How does a small protein grip a surface where greasy side chains sit beside charges and exposed backbone? That is the problem posed by this site on proteasome assembly chaperone 3 from Agaricomycetes, made of leucine-rich strands and their neighbouring loops.

Target sequence: MLTQRQSSKVINGVKTEVVIQPFADRLLILITQMGKVGNLIQASIPQTAPLLAQPPLDQGEPNASTLPPPPPSIQLTPLLGSTPSDHLRTLYALYVSQVATIVWIAEAVGSMDERRRSVIVGLALKKSGEEDQGLSEAERGTFHQVMDMVGDLVKGKF

Starting minibinder, 79 residues: SLEEAAKYGLIISVVIYSDVKDPKAKQEAKEYIEYFSRILGLSLEEAFNDMLDSDLSDKMRNAVYSTGKDIGIKVKGEN

Predicted complex (target, then binder):
């Protein structure tokens, strides 16, 4: 049985935890703020789908350009929870897709024999009063800080 | 938190049990089901019924029912 890894950080005043729990044939990644029951979504990808490496940094671009682009072939399967708005559906799909892509790229670099395991992402984010007009600055900031946490964790023993 | 991780781990273990065909892999998944139930302080019956009270997708509900039947757990709404 592989060991669990986790890290914790305060993002915009909210304690945020990222937990990685490996299983034999898939990975669980939990992203929680305040311990609420949230959504659980599985990401999978065909073994033949290309993964683009992290794009090179563009001159003058913020560090947002360092995230690897999620491939269009990602299949998302909801397991728990509902997404009552299109905004939340989009936000959660972005989180799950981006987390899975980071994990799969890290697997490809660090292990030559690992297959692309399904990644199950659990999201329990603190609800804000955000509007339906796409991502707020706070939502984008949280997103990128969470992805940094995920990236740091997957660089360890995997 | 540990409780939150265990709740998700329980659901995931049922998904794995339902997806795999190899008896060895099924037994491993069953051991995870037992492990996460113990962390939650629940019997297997309580854990399965607690999952069914959650906002599960239709696929996940079917997986919980079929897994429960396969390992001998009586769940609410059965029969």

The binder's helix 1 lies across target Leu28, Leu30 and Leu40 and reaches Phe23 and Arg26. A binder loop and helix 4 meet the target from Thr77 to Ser82. All structures and binding outcomes here are computed, and none has been measured. Each mutant is built on and compared with the baseline, the best design so far.

## Mutant 1: Tyr8Phe

How does Tyr8Phe affect complex formation?

Result: It is predicted to be about unaffected. The ring still rests on target Leu30 and Leu40, trading a hydrogen bond to the Gly38 backbone for contact with Val37. Tyr8 stays.

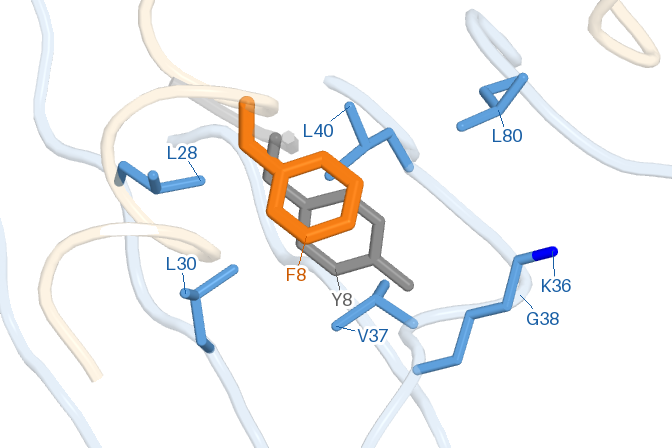
Tyr8Phe near target Leu30, Gly38 and Leu40, with the old side chain gray, the new one orange and target residues blue. Throughout, dashed lines are the polar contacts of just the one model drawn; some don't hold up in repeat predictions, and the text doesn't count them.

## Mutant 2: Ile16Arg

What is the net effect of Ile16Arg?

Result: A predicted loss in binding. Ile16 lies against target Phe23 and Arg26, where another positive charge is plausibly unwelcome, though the mutant cannot be placed reliably. Ile16 stays.

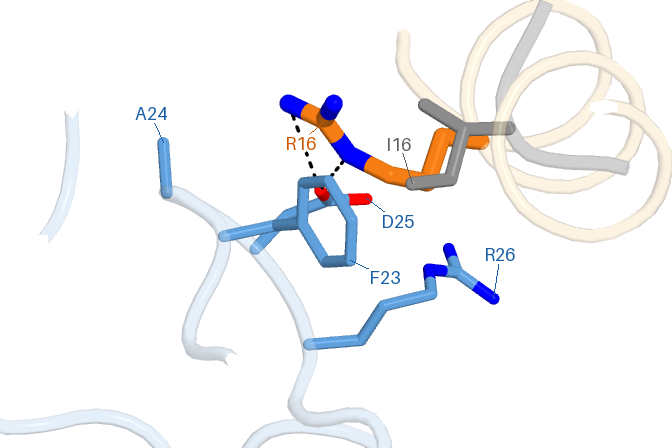
Ile16Arg beside target Phe23 and Arg26.

## Mutant 3: Lys7Ile and Tyr8Phe

Would Lys7Ile with Tyr8Phe improve our hit?

Result: No, the prediction is a lateral change. Position 7 gives up a faint touch on target Val37, while Phe8 loses the hydrogen bond but adds target Val37 and Leu80. Neither swap is kept.

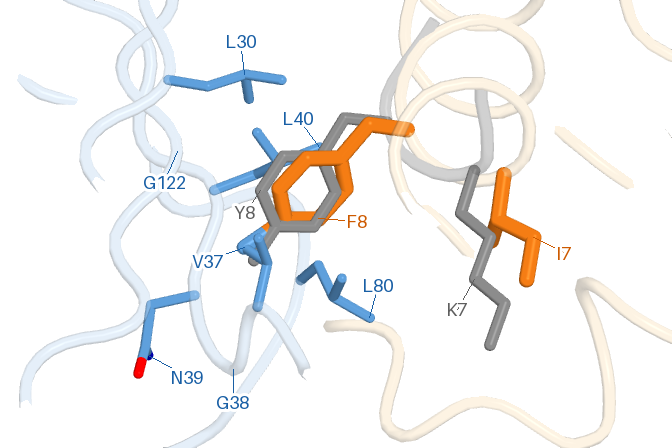
Lys7Ile and Tyr8Phe near target Val37, Leu40 and Leu80.

## Mutant 4: Glu28Ile

What should Glu28Ile do to binding strength?

Result: It is expected to weaken it. Glu28, on helix 2, only grazes target Ala24, and the mutant's placement is uncertain, so the contacts offer no explanation. Glu28 stays.

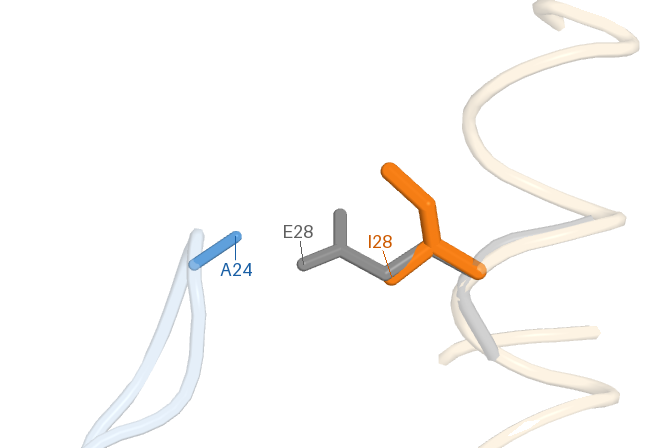
Glu28Ile laid onto the earlier design's pose, beside target Ala24.

## Mutant 5: Ala5Tyr

Would Ala5Tyr disrupt binding?

Result: No, it greatly enhances predicted binding. Ala5, on helix 1, has no lasting contact, whereas tyrosine hydrogen-bonds to target Gln21. Its reach and polar tip likely account for the gain. This becomes the baseline.

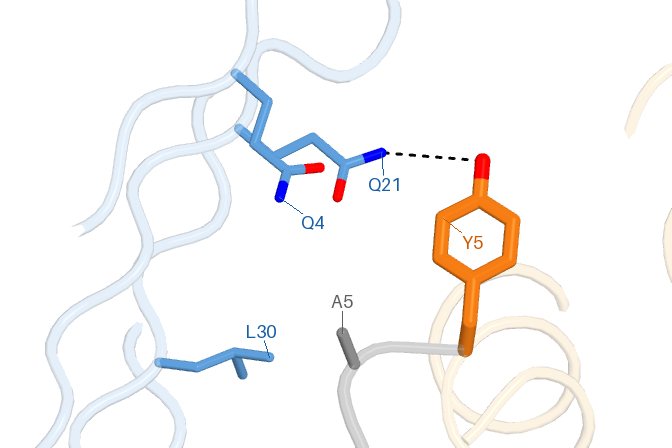
Ala5Tyr near target Gln4, Gln21 and Leu30.

## Mutant 6: Ile16Tyr and Phe36Val

How do Ile16Tyr and Phe36Val together affect complex formation?

Result: It is predicted to be strongly disfavoured. Both original residues press on target Phe23. Enlarging one and shrinking the other may spoil that fit, but no dependable structure emerges and neither swap can be blamed alone. Both are dropped.

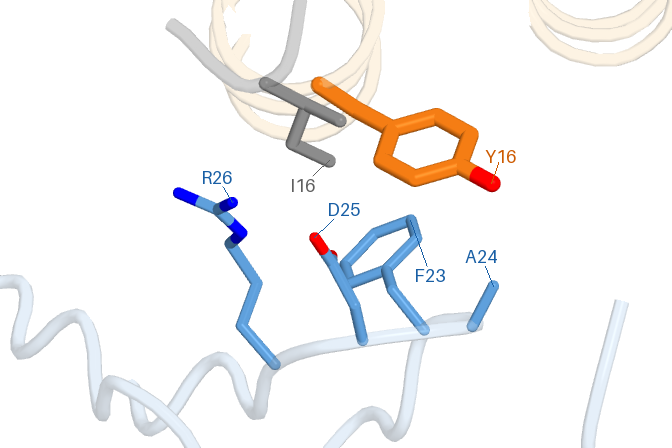
Ile16Tyr beside target Phe23 and Arg26.

## Mutant 7: Asp19Tyr

What is the net effect of Asp19Tyr?

Result: A large loss in predicted binding. Asp19 forms a salt bridge with target Arg26. Neutral tyrosine cannot replace that pairing, the likely cause, although the mutant's geometry is unresolved. Asp19 stays.

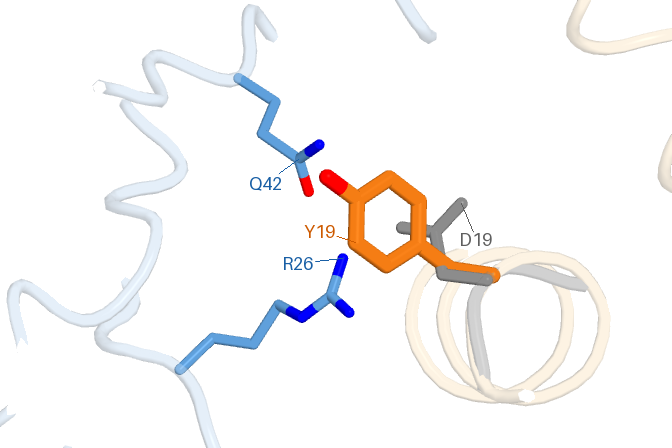
Asp19Tyr laid onto the earlier design's pose, near target Arg26 and Gln42.

## Mutant 8: Ile12Met

Would Ile12Met improve on the baseline?

Result: No, it is a predicted setback. Methionine meets the same target residues, Phe23, Leu28 and Ile120, and binder Lys7 and Tyr8 even add contacts. The longer chain may fit this hydrophobic patch less comfortably. Ile12 stays.

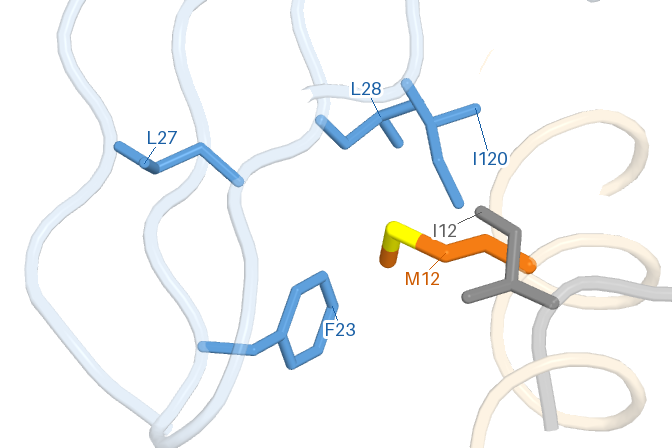
Ile12Met among target Phe23, Leu28 and Ile120.

## Mutant 9: Tyr5Trp

What would we expect Tyr5Trp to do to binding?

Result: Probably weaken it, by the prediction. Tryptophan leans on target Val19, Gln21 and Leu30 but loses the hydrogen bond to Gln21, suggesting that bulk is no substitute for a well-placed hydroxyl. Tyr5 stays.

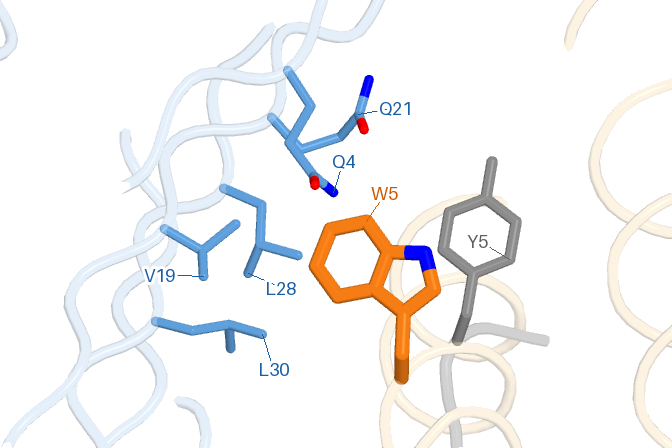
Tyr5Trp near target Val19, Gln21 and Leu30.

## Mutant 10: Met60Asp

Would Met60Asp disrupt binding?

Result: Yes, modelled binding is severely disrupted. Met60, on helix 4, covers target Leu79. The mutant finds no convincing orientation, perhaps because burying a charge against leucine is costly. Met60 stays.

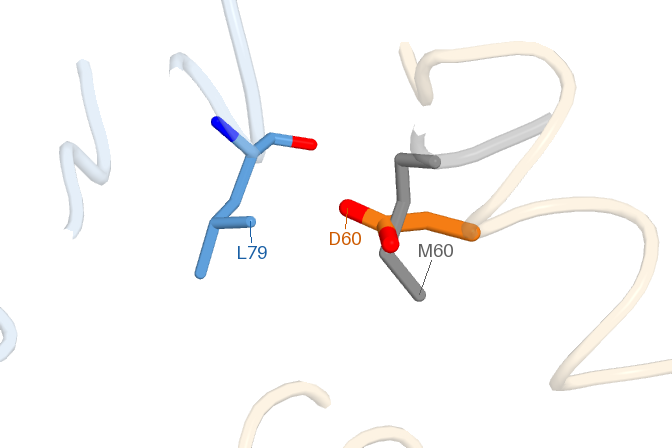
Met60Asp beside target Leu79.

## Mutant 11: Val15Asn

What does Val15Asn mean for complex formation?

Result: It is predicted to be disfavoured. Valine's contact with target Leu79 gives way to a hydrogen bond with Gln42, and binder Lys59 leaves target Thr77. The new bond apparently cannot repay the lost packing. Val15 stays.

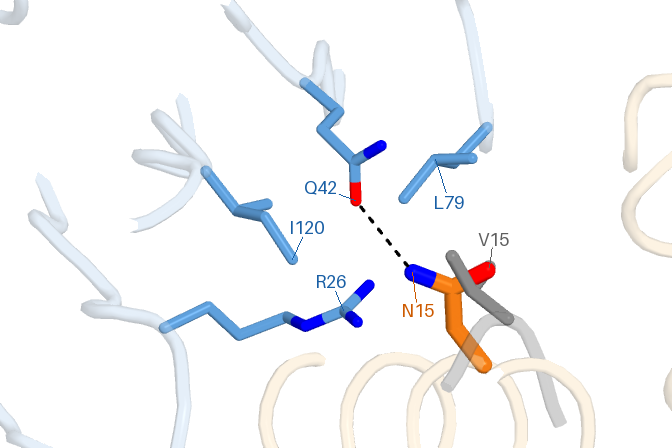
Val15Asn near target Gln42 and Leu79.

## Mutant 12: Ile12Ala

What is the net effect of Ile12Ala?

Result: A predicted gain in binding. Alanine keeps target Leu28 but releases Phe23 and Ile120, while binder Tyr8 gains target Asn39 and Leu80. A small side chain may let helix 1 settle better, which would also fit methionine's setback. This becomes the baseline.

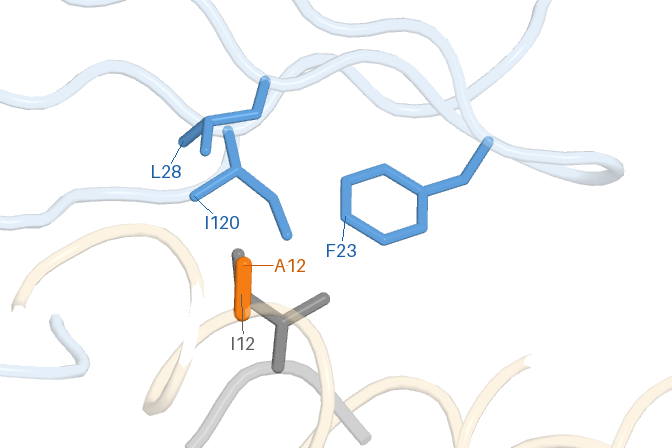
Ile12Ala among target Phe23, Leu28 and Ile120.

## Mutant 13: Tyr32Ile

Would Tyr32Ile improve our hit?

Result: No, it is a major predicted setback. Either residue touches target Phe23 from helix 2, and binder Tyr8 loses packing against target Asn39. That hardly explains so large a drop, though ring-to-ring contact may matter. Tyr32 stays.

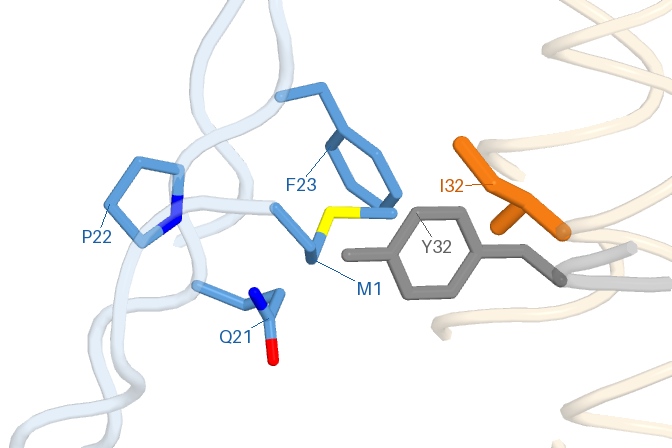
Tyr32Ile near target Met1, Pro22 and Phe23.

## Mutant 14: Tyr8Phe

What should Tyr8Phe do to binding on the current baseline?

Result: Probably nothing, the computation suggests. Hydrogen bonds to the target backbone at Gly38, Asn39 and Leu123 disappear while most packing survives. They may barely repay the cost of removing water from the hydroxyl. Tyr8 stays.

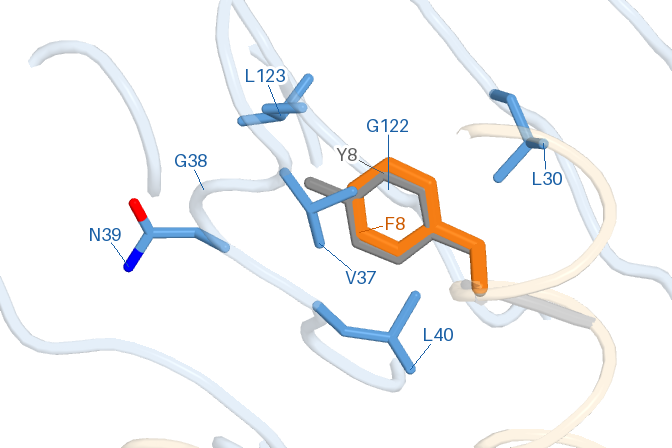
Tyr8Phe near target Gly38, Asn39 and Leu123.

## Mutant 15: Tyr8Asp

Would Tyr8Asp disrupt binding?

Result: No, predicted binding looks about undisturbed. Aspartate loses those backbone bonds and some packing but still touches target Leu30, Val37 and Leu40. New contacts from binder Tyr32 to target Met1 and Leu2 may compensate. The baseline stands.

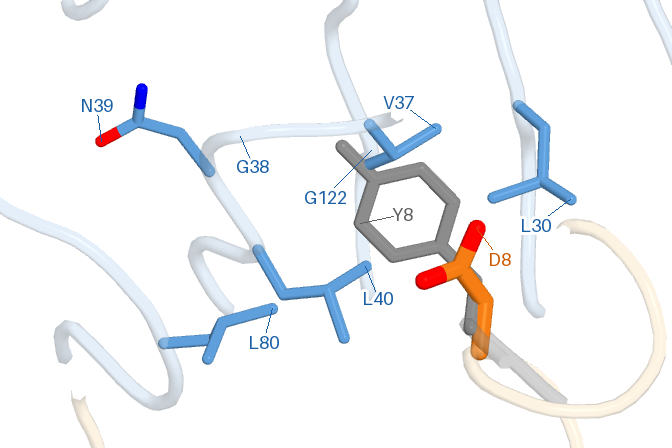
Tyr8Asp near target Leu30, Val37 and Leu40.

## Mutant 16: Ala25Leu

How does Ala25Leu affect complex formation?

Result: It is predicted to be favoured. Ala25, on helix 2, makes no consistent contact, and leucine just brushes target Ala24 and Asp25. The benefit may be indirect, as binder Ala12 picks up target Phe23 and binder Tyr32 reaches target Met1. This becomes the baseline.

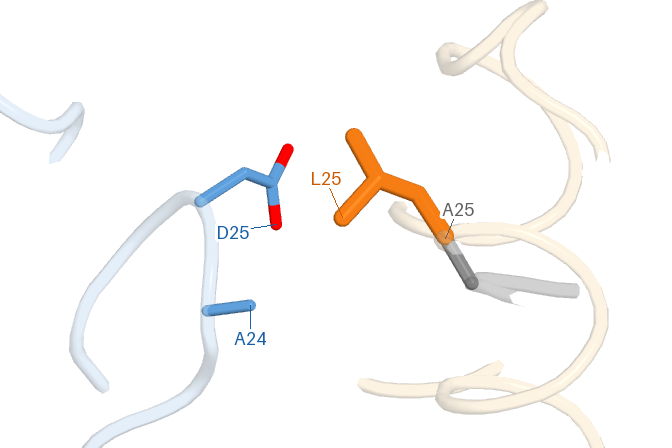
Ala25Leu beside target Ala24 and Asp25.

## Mutant 17: Val15Phe and Ser54Met

What is the net effect of Val15Phe with Ser54Met?

Result: A predicted gain in binding. Phe15 keeps valine's contact with target Leu79, and Met54, in the binder loop, rests on target Leu80, which serine only skims. Fuller coverage of these leucines may help, though neither swap is tested alone. Both are kept.

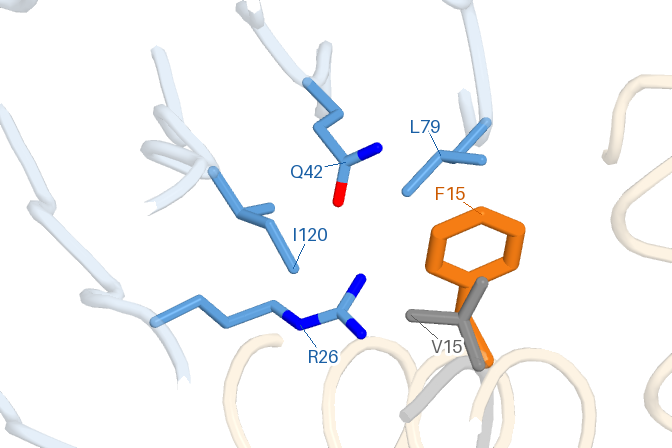
Val15Phe near target Gln42, Leu79 and Ile120.

## What this target wants

The best design carries Ala5Tyr, Ile12Ala, Val15Phe, Ala25Leu and Ser54Met. It is predicted to bind far better than the start, with a confidently modelled interface.

Final sequence: SLEEYAKYGLIASVFIYSDVKDPKLKQEAKEYIEYFSRILGLSLEEAFNDMLDMDLSDKMRNAVYSTGKDIGIKVKGEN

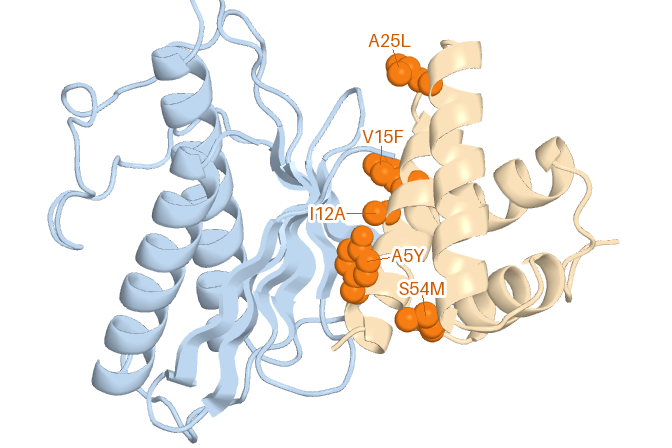
The final complex, with the target pale blue, the binder pale orange and side chains that differ from the start as orange spheres.

On the binder's helix 1, the predictions favour tyrosine at position 5 to reach target Gln21, a small residue at 12, isoleucine at 16 and aspartate at 19 to pair with target Arg26. On helix 2 they favour Leu25, Glu28 and an aromatic Tyr32 against target Phe23. Around target Leu79 and Leu80, where the binder loop bonds to the backbone, they favour hydrophobic side chains: Met60, with Phe15 and Met54 as a pair.

The changes to avoid, by the same predictions, are charge at binder positions 16 or 60, a polar residue at 15, tryptophan at 5, methionine at 12 and loss of the salt bridge. Contacts alone are a poor guide: well-connected binder Tyr8 tolerates both replacements tried, while position 12 does better touching less.